# Substitutions in a minibinder against an Actinomycetota response regulator

The target was a response regulator from Actinomycetota, or possibly one domain of it: MSDQWSVLVVDDEPPIRAELRYLLEQDERIGRVDEAGGATQAVEKILGSRPDVLFLDIQMPGTSGIKLAETLSNLKTPPVVVFVTAFAEYAATAFELDAVDYVLKPVETKRLEKALDKVATAMSARTPAPVAERVMRLSVERGGKRAFIPVSDIVYIEAKADYSSVITAAGSYLVNESISSLERRLAPQGFMRVHRSFLVNLDDVHDVEVSRSGLMDLKVERVDASVPVSRRRASEVKVRLGLA

The starting minibinder was: SYRERIVDRLTDEEWAENVNRALEMMEELGLIRIRGESVVLTDDQLIIFMYFLVQYMEEWAREQ

Backbone model:
Amino acid sequence: MSDQWSVLVVDDEPPIRAELRYLLEQDERIGRVDEAGGATQAVEKILGSRPDVLFLDIQMPGTSGIKLAETLSNLKTPPVVVFVTAFAEYAATAFELDAVDYVLKPVETKRLEKALDKVATAMSARTPAPVAERVMRLSVERGGKRAFIPVSDIVYIEAKADYSSVITAAGSYLVNESISSLERRLAPQGFMRVHRSFLVNLDDVHDVEVSRSGLMDLKVERVDASVPVSRRRASEVKVRLGLA
Amino acid sequence: SYRERIVDRLTDEEWAENVNRALEMMEELGLIRIRGESVVLTDDQLIIFMYFLVQYMEEWAREQ
């Protein structure tokens, strides 16, 4: 079987992990099964070995599996998630997180087979998301001449004393409009105010530099620049990157 | 709201402590290597860094 799945089982109770591993290994679709005793170990293994499928308990010491799944859904290639838990009350939350299934303990062979059938469907159902971009242009100035530029050309905007500077790969332009006003107009297009003086297209951010003193700078594509992130905005970057 | 969040209650020093703790956790797990005063995080590394940072800030808040 050359198309077997790699699986990570996350549960803080070793006997439960061992039983689920045993059941999974009986299914011919399953290749490698690995285990993690908690969320920290799970993160290490997910980034290191990139499992196809994650079987995740909701209640673990230190953090909930729900919170871990929320974080994982923002990864570039997230694993397919099946919750396995003693608690029925989280089923609606699991559905909102796009988990493939929600399986109550104790796990039985027939129920696991149904969950794996859903995993197979999820793994094969790869539809490109429709591009819902609206082409919107911004009236700008350069050298005393007016231009209309596509909002998609804009990498970031920097507040100046009397105007906003609009940065593109083709150079900079001026807009006689405040950064606060531009923030409101451009938010539907994926721009985020990351600093009092900076508004950035999150689609252009490819790396973040983090210092030991807690300073954060965004590295953008298309121009050779770094955009600072204020401390108050740092925690929001996680949510907004997931939307990009 | 975000203004009611833990971030507004942290001093600069406490913020830096939580950031450094999250970076050190990622290094202990082999997810990054810190060689100087800063590290560059890719998309997936940033998401995981923020996961740890949020957890440590929440831990800080409970200890207040």

Every structure and binding outcome here was computed, not measured.

## Asp43 to Lys

Asp43, in the binder's third helix, only grazed target Lys76, Val205 and His206. With Asp43 to Lys, predicted affinity rose sharply, and this variant became the incumbent, the design on which further substitutions were made.

Lys43 rested against target Leu241, while binder Gly36 and Tyr51 lost contacts with target Arg212 and Leu68, respectively. Lysine's longer hydrocarbon stem may suit a leucine neighbor, though that hardly explains so large a gain.

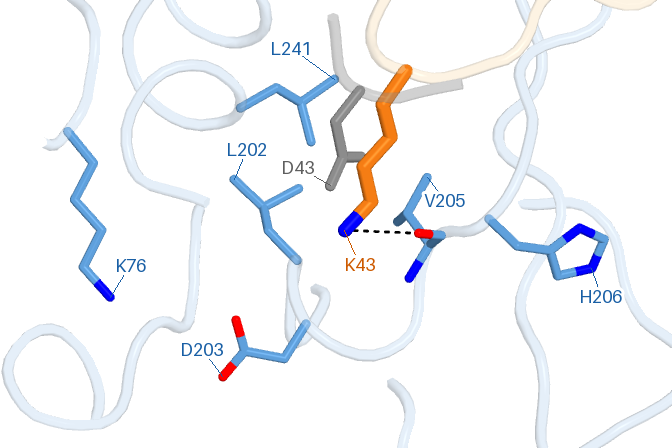
Asp43 to Lys, with the old side chain in gray, the new one in orange and target residues, including Val205, His206 and Leu241, in blue. Here and below, any dashes link polar atoms that lie close in one sampled model; the text follows the consensus of the predictions, so the two can differ.

## Ala16 to Ile

Ala16, in the binder's second helix, touched target Ser213. With Ile there, the binder was predicted to grip the target about as well as before, and the incumbent stayed. Ile16 met the same serine and found no new partner for its extra bulk.

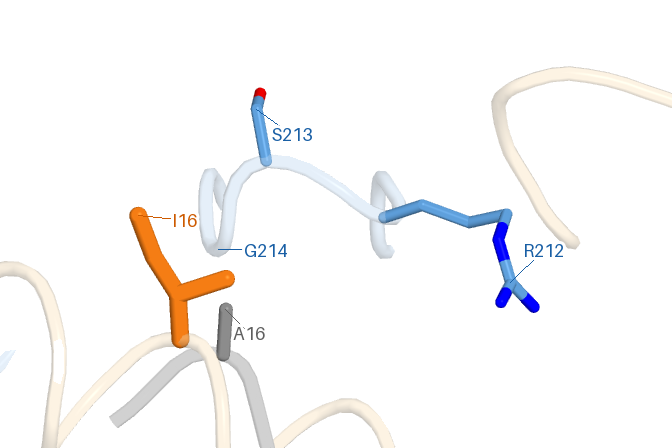
Ala16 to Ile, with target Arg212, Ser213 and Gly214.

## Trp15 to Glu

Next door, binder Trp15 lay against target Gly214 and Arg231 and hydrogen-bonded to the glycine's backbone. By the model's reckoning, the Glu variant was a far weaker binder than the incumbent, and it was dropped.

It could not be placed reliably on the target. Glutamate probably replaced neither the broad surface of the indole ring nor its hydrogen-bond donor.

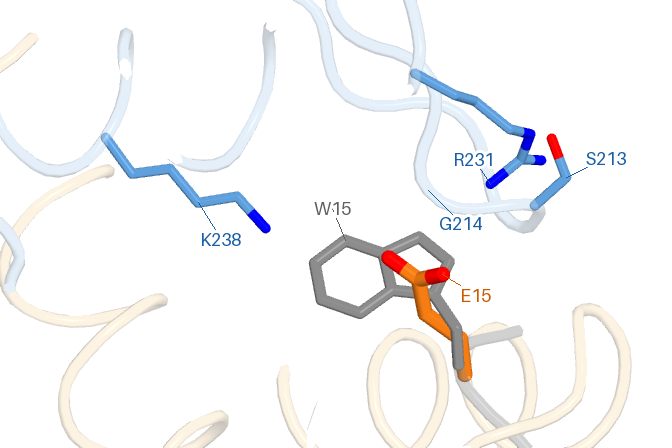
Trp15 to Glu, with target Ser213, Gly214 and Arg231.

## Met50 to Glu

Met50, in the binder's third helix, nestled against Ala234, Ser235 and Lys238 on a target helix. Met50 to Glu appeared detrimental to predicted binding and was not kept.

Glu50 made a salt bridge to target Lys238, and both it and binder Arg3 hydrogen-bonded to Ser235, but the Ala234 contact disappeared. The new bonds probably did not repay the lost nonpolar packing and the cost of stripping water from a carboxylate.

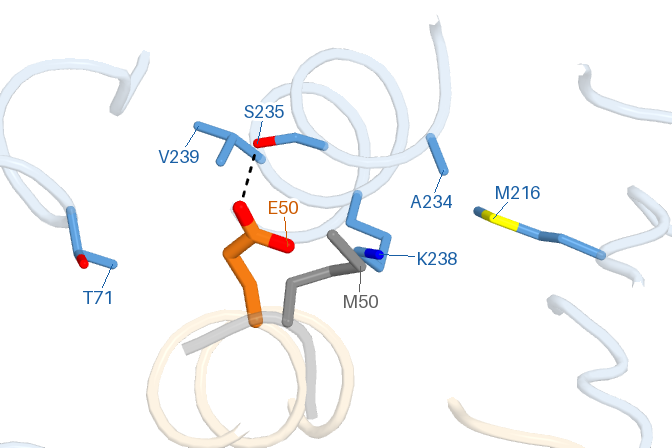
Met50 to Glu, with target Ala234, Ser235 and Lys238.

## Val39 to Arg

Val39, on the binder's strand, paired backbone to backbone with target Val210. For modelled binding, Val39 to Arg was severely detrimental, so valine stayed.

The backbone bond survived, but Arg39 sat near the positive target Arg212, binder Phe49 lost touch with Val210, and binder Arg3 and Glu4 also approached like charges. Repulsion and disturbed packing likely both contributed.

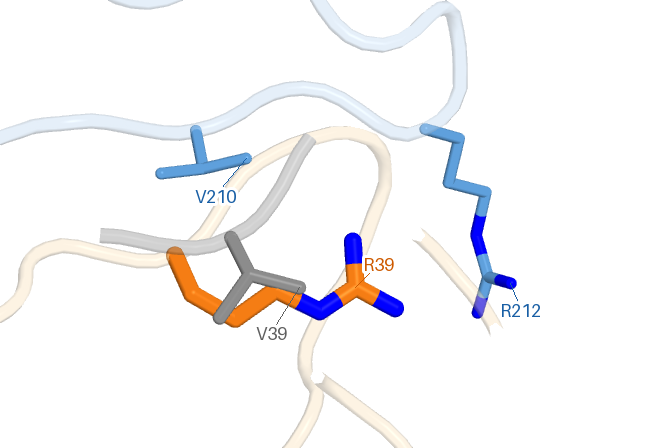
Val39 to Arg, with target Val210 and Arg212.

## Phe49 to Trp

Phe49 reached from the binder's third helix to target Val210. With Phe49 to Trp, computed affinity fell, and the incumbent stood.

Trp49 kept that contact and added target Met216, so the contacts alone did not explain the decline. The larger ring may have fitted awkwardly.

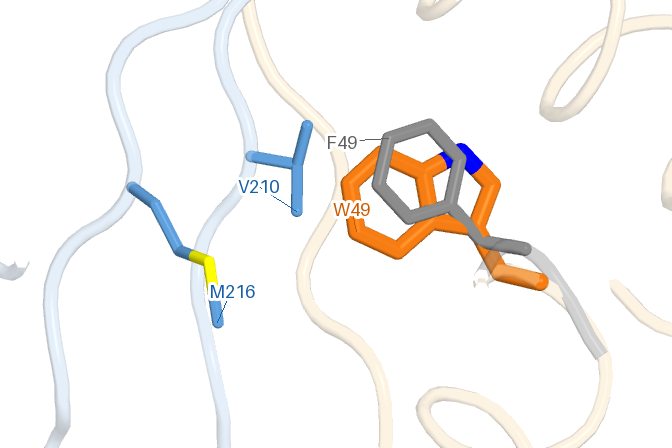
Phe49 to Trp, with target Val210 and Met216.

## Tyr51 to Leu

Tyr51, on the same binder helix, leaned on target Thr71. With Leu in its place, the binder was expected to grip the target less well, and tyrosine was retained.

Leu51 touched target Leu243 instead. Among other shifts, binder Lys43 gained a salt bridge to target Asp203, while binder Val40 and Met50 parted from target Glu209 and Lys238, respectively. The smaller side chain may have let the binder settle less favorably.

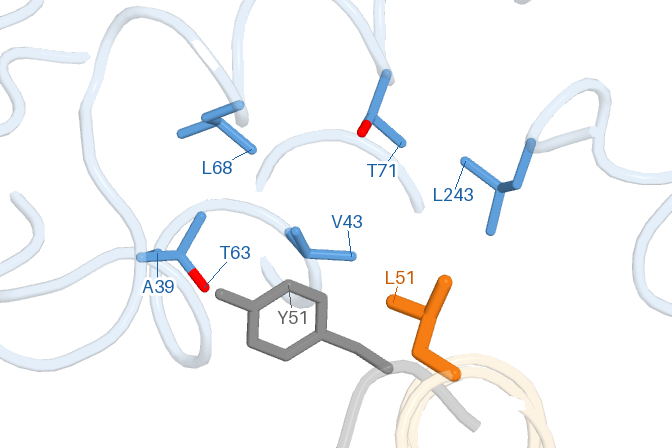
Tyr51 to Leu, with target Leu68, Thr71 and Leu243.

## Ile48 to Leu

Ile48, also in the binder's third helix, had no consistent target contact in the incumbent. The model judged the Leu variant a weaker binder, and it was set aside.

Leu48 merely brushed target Val43 and Leu47, which offered no clear reason for the loss.

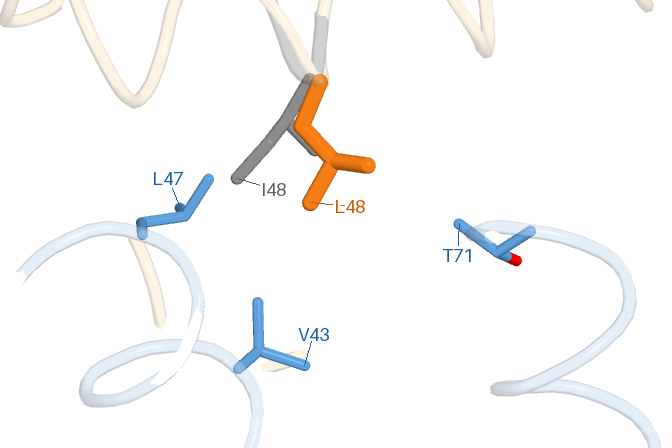
Ile48 to Leu, with the old binder overlaid on the new pose beside target Val43, Leu47 and Thr71.

## Val54 to Glu

Binder Val54, a helical turn beyond Met50, likewise lacked a steady partner on the target. Val54 to Glu appeared beneficial to predicted binding, and the variant became the incumbent.

Glu54 hydrogen-bonded to target Ser235 and formed a salt bridge with Lys238. Glu50 had found the same partners, but position 54 reached them without sacrificing the methionine, which probably made the difference.

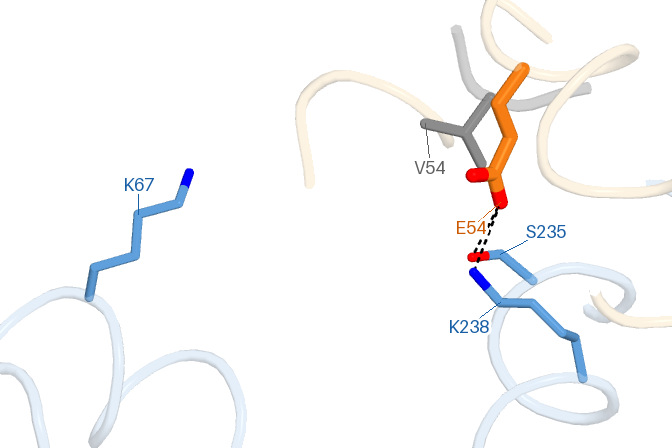
Val54 to Glu, with target Lys67, Ser235 and Lys238.

## Glu37 to Asp

Glu37, in a binder loop, shared a backbone hydrogen bond with target Arg212. For computed binding, Glu37 to Asp was neutral, and it was not carried forward. Asp37 kept the bond, which presumably depended little on side-chain length.

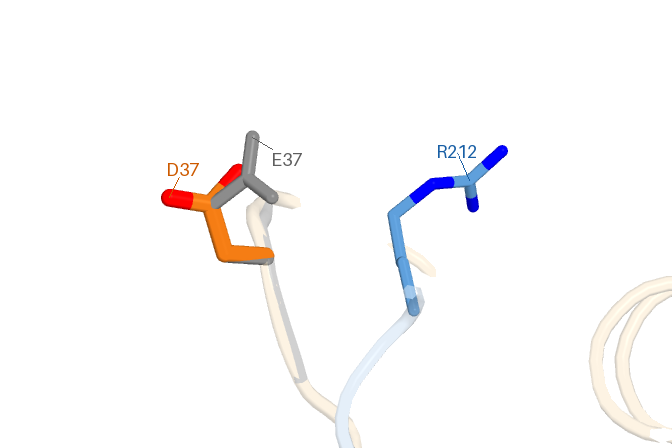
Glu37 to Asp, with target Arg212.

## Ser38 to Phe

Ser38, on the binder's strand, touched target Glu209 and Ser211 and hydrogen-bonded to the former. With Ser38 to Phe, predicted affinity stayed about where it was, leaving the incumbent in place.

Phe38 touched both residues without the hydrogen bond. Binder Ile34 and Glu37 gained packing against target Arg212, while binder Val40 left Glu209, so gains and losses may have cancelled.

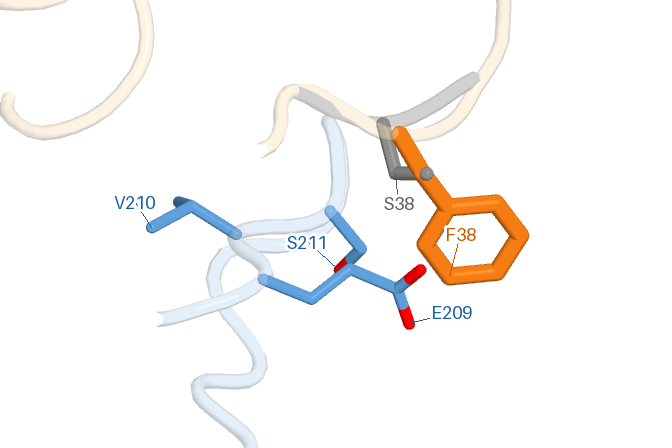
Ser38 to Phe, with the old binder overlaid on the new pose beside target Glu209, Val210 and Ser211.

## Val19 to Gln

Val19, in the binder's second helix, sat against target Gly214. With Gln there, the binder's modelled grip was far worse, and the variant was discarded.

Gln19 kept that contact and even hydrogen-bonded to the backbone of target Ser211. The contacts left the drop unexplained, but a longer, polar side chain may be costly in close quarters.

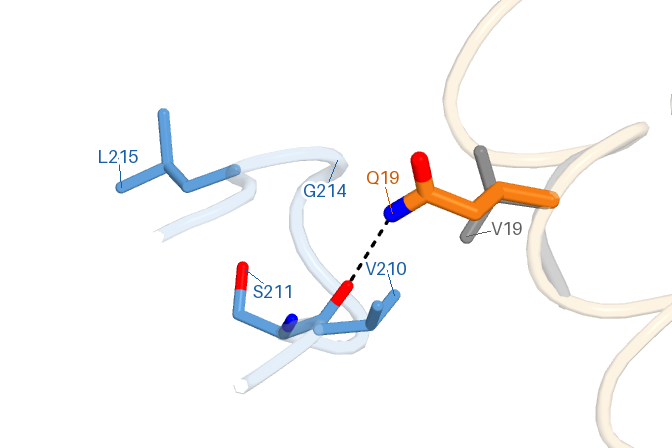
Val19 to Gln, with the old binder overlaid on the new pose beside target Ser211 and Gly214.

## Met50 to Ala

Binder Met50 still spanned target Ala234, Ser235 and Lys238. By the model's reckoning, the Ala variant bound far more weakly than the incumbent, so methionine remained.

Ala50 reached only Lys238, and binder Glu54 lost its hydrogen bond to Ser235. Together with the Glu50 result, this suggested that the position needed both length and nonpolar character.

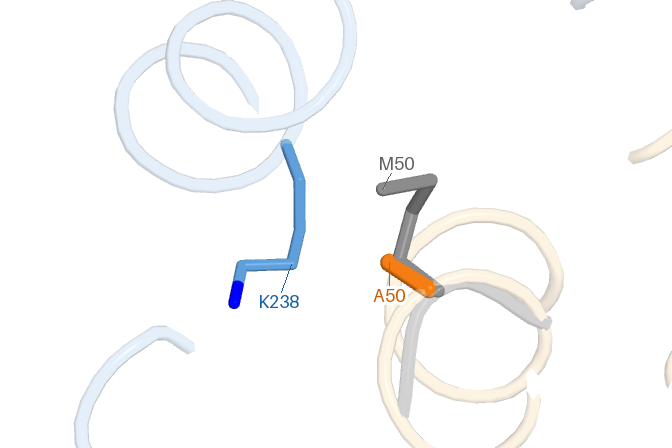
Met50 to Ala, with the old binder overlaid on the new pose beside target Lys238.

## Leu10 to Met

Leu10, in the loop after the binder's first helix, hydrogen-bonded through its backbone to target Arg231. Leu10 to Met appeared inconsequential for predicted binding and was not adopted.

Met10 only skimmed Arg231. Perhaps the binder's other contacts with that arginine made the bond dispensable.

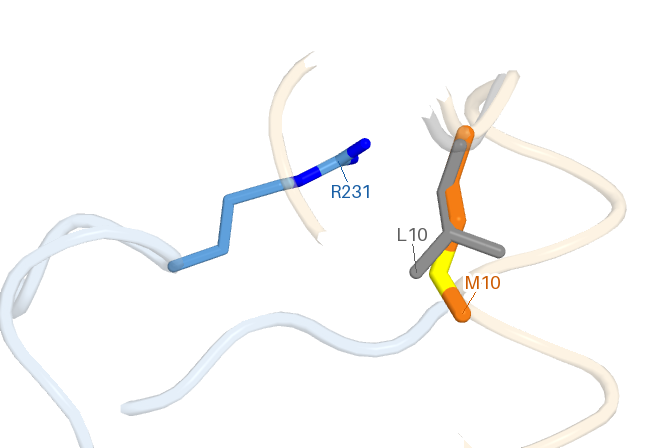
Leu10 to Met, with target Arg231.

## Leu46 to Phe

Leu46, in the binder's third helix, contacted only target Val208. For predicted binding, Leu46 to Phe was beneficial, and this variant became the incumbent.

Phe46 kept Val208 and added target Met216, Val237, Lys238 and Leu241. Binder Trp15 also reached Met216, although binder Arg3 came near the like-charged Lys238. The ring probably filled a largely hydrophobic hollow between the target's strands and helix.

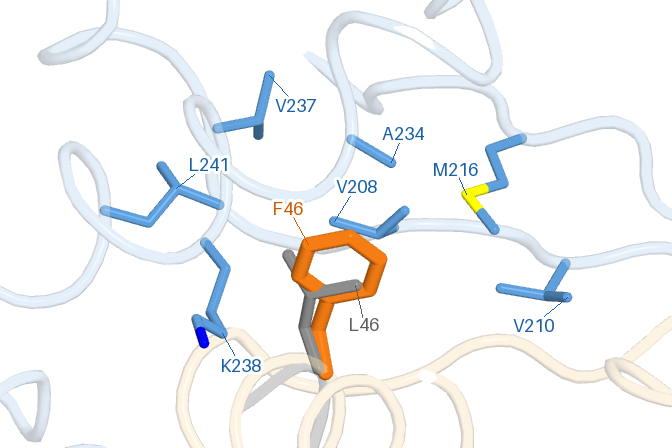
Leu46 to Phe, with the old binder overlaid on the new pose beside target Val208, Met216, Val237, Lys238 and Leu241.

## Asp43 to Lys, Leu46 to Phe and Val54 to Glu together

The best design carried these three substitutions. It had a confidently modelled interface and was predicted to bind far better than the start.

Its sequence was: SYRERIVDRLTDEEWAENVNRALEMMEELGLIRIRGESVVLTKDQFIIFMYFLEQYMEEWAREQ

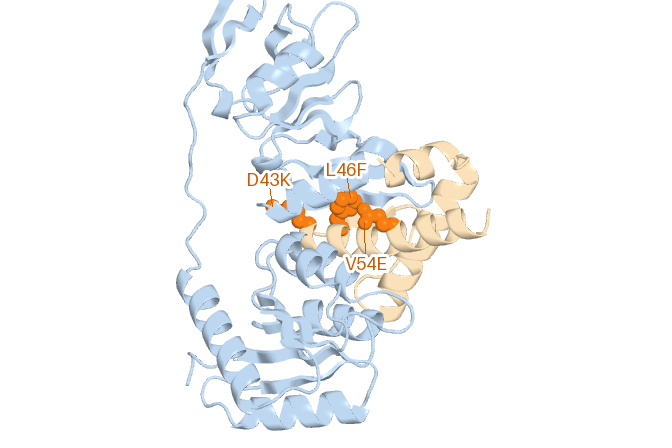
The final complex, with the target in pale blue, the binder in pale orange and the substituted side chains as orange spheres.

## What the target wanted from a binder

The predictions favored a nonpolar center on the binder: Phe46 between the target's strands and helix, a long Met50 against that helix, Phe49 on target Val210, and a broad Trp15 and compact Val19 over target Gly214. Nearby, they preferred Lys to Asp at binder position 43, and a Glu54 that reached target Ser235 and Lys238.

Backbone bonds tied binder residues 37, 39 and 41 to target Arg212, Val210 and Val208. Binder Asp8 and Asp12, never varied, formed salt bridges with target Arg232 and Arg231. Binder positions 10, 16, 37 and 38 each tolerated the one substitution tried.

The predictions argued against polar or charged replacements at binder positions 15, 19, 39 and 50, against shrinking Met50 or enlarging Phe49, and against leucine at 48 or 51. New polar bonds were favored where they added to the nonpolar center, but not where they replaced part of it.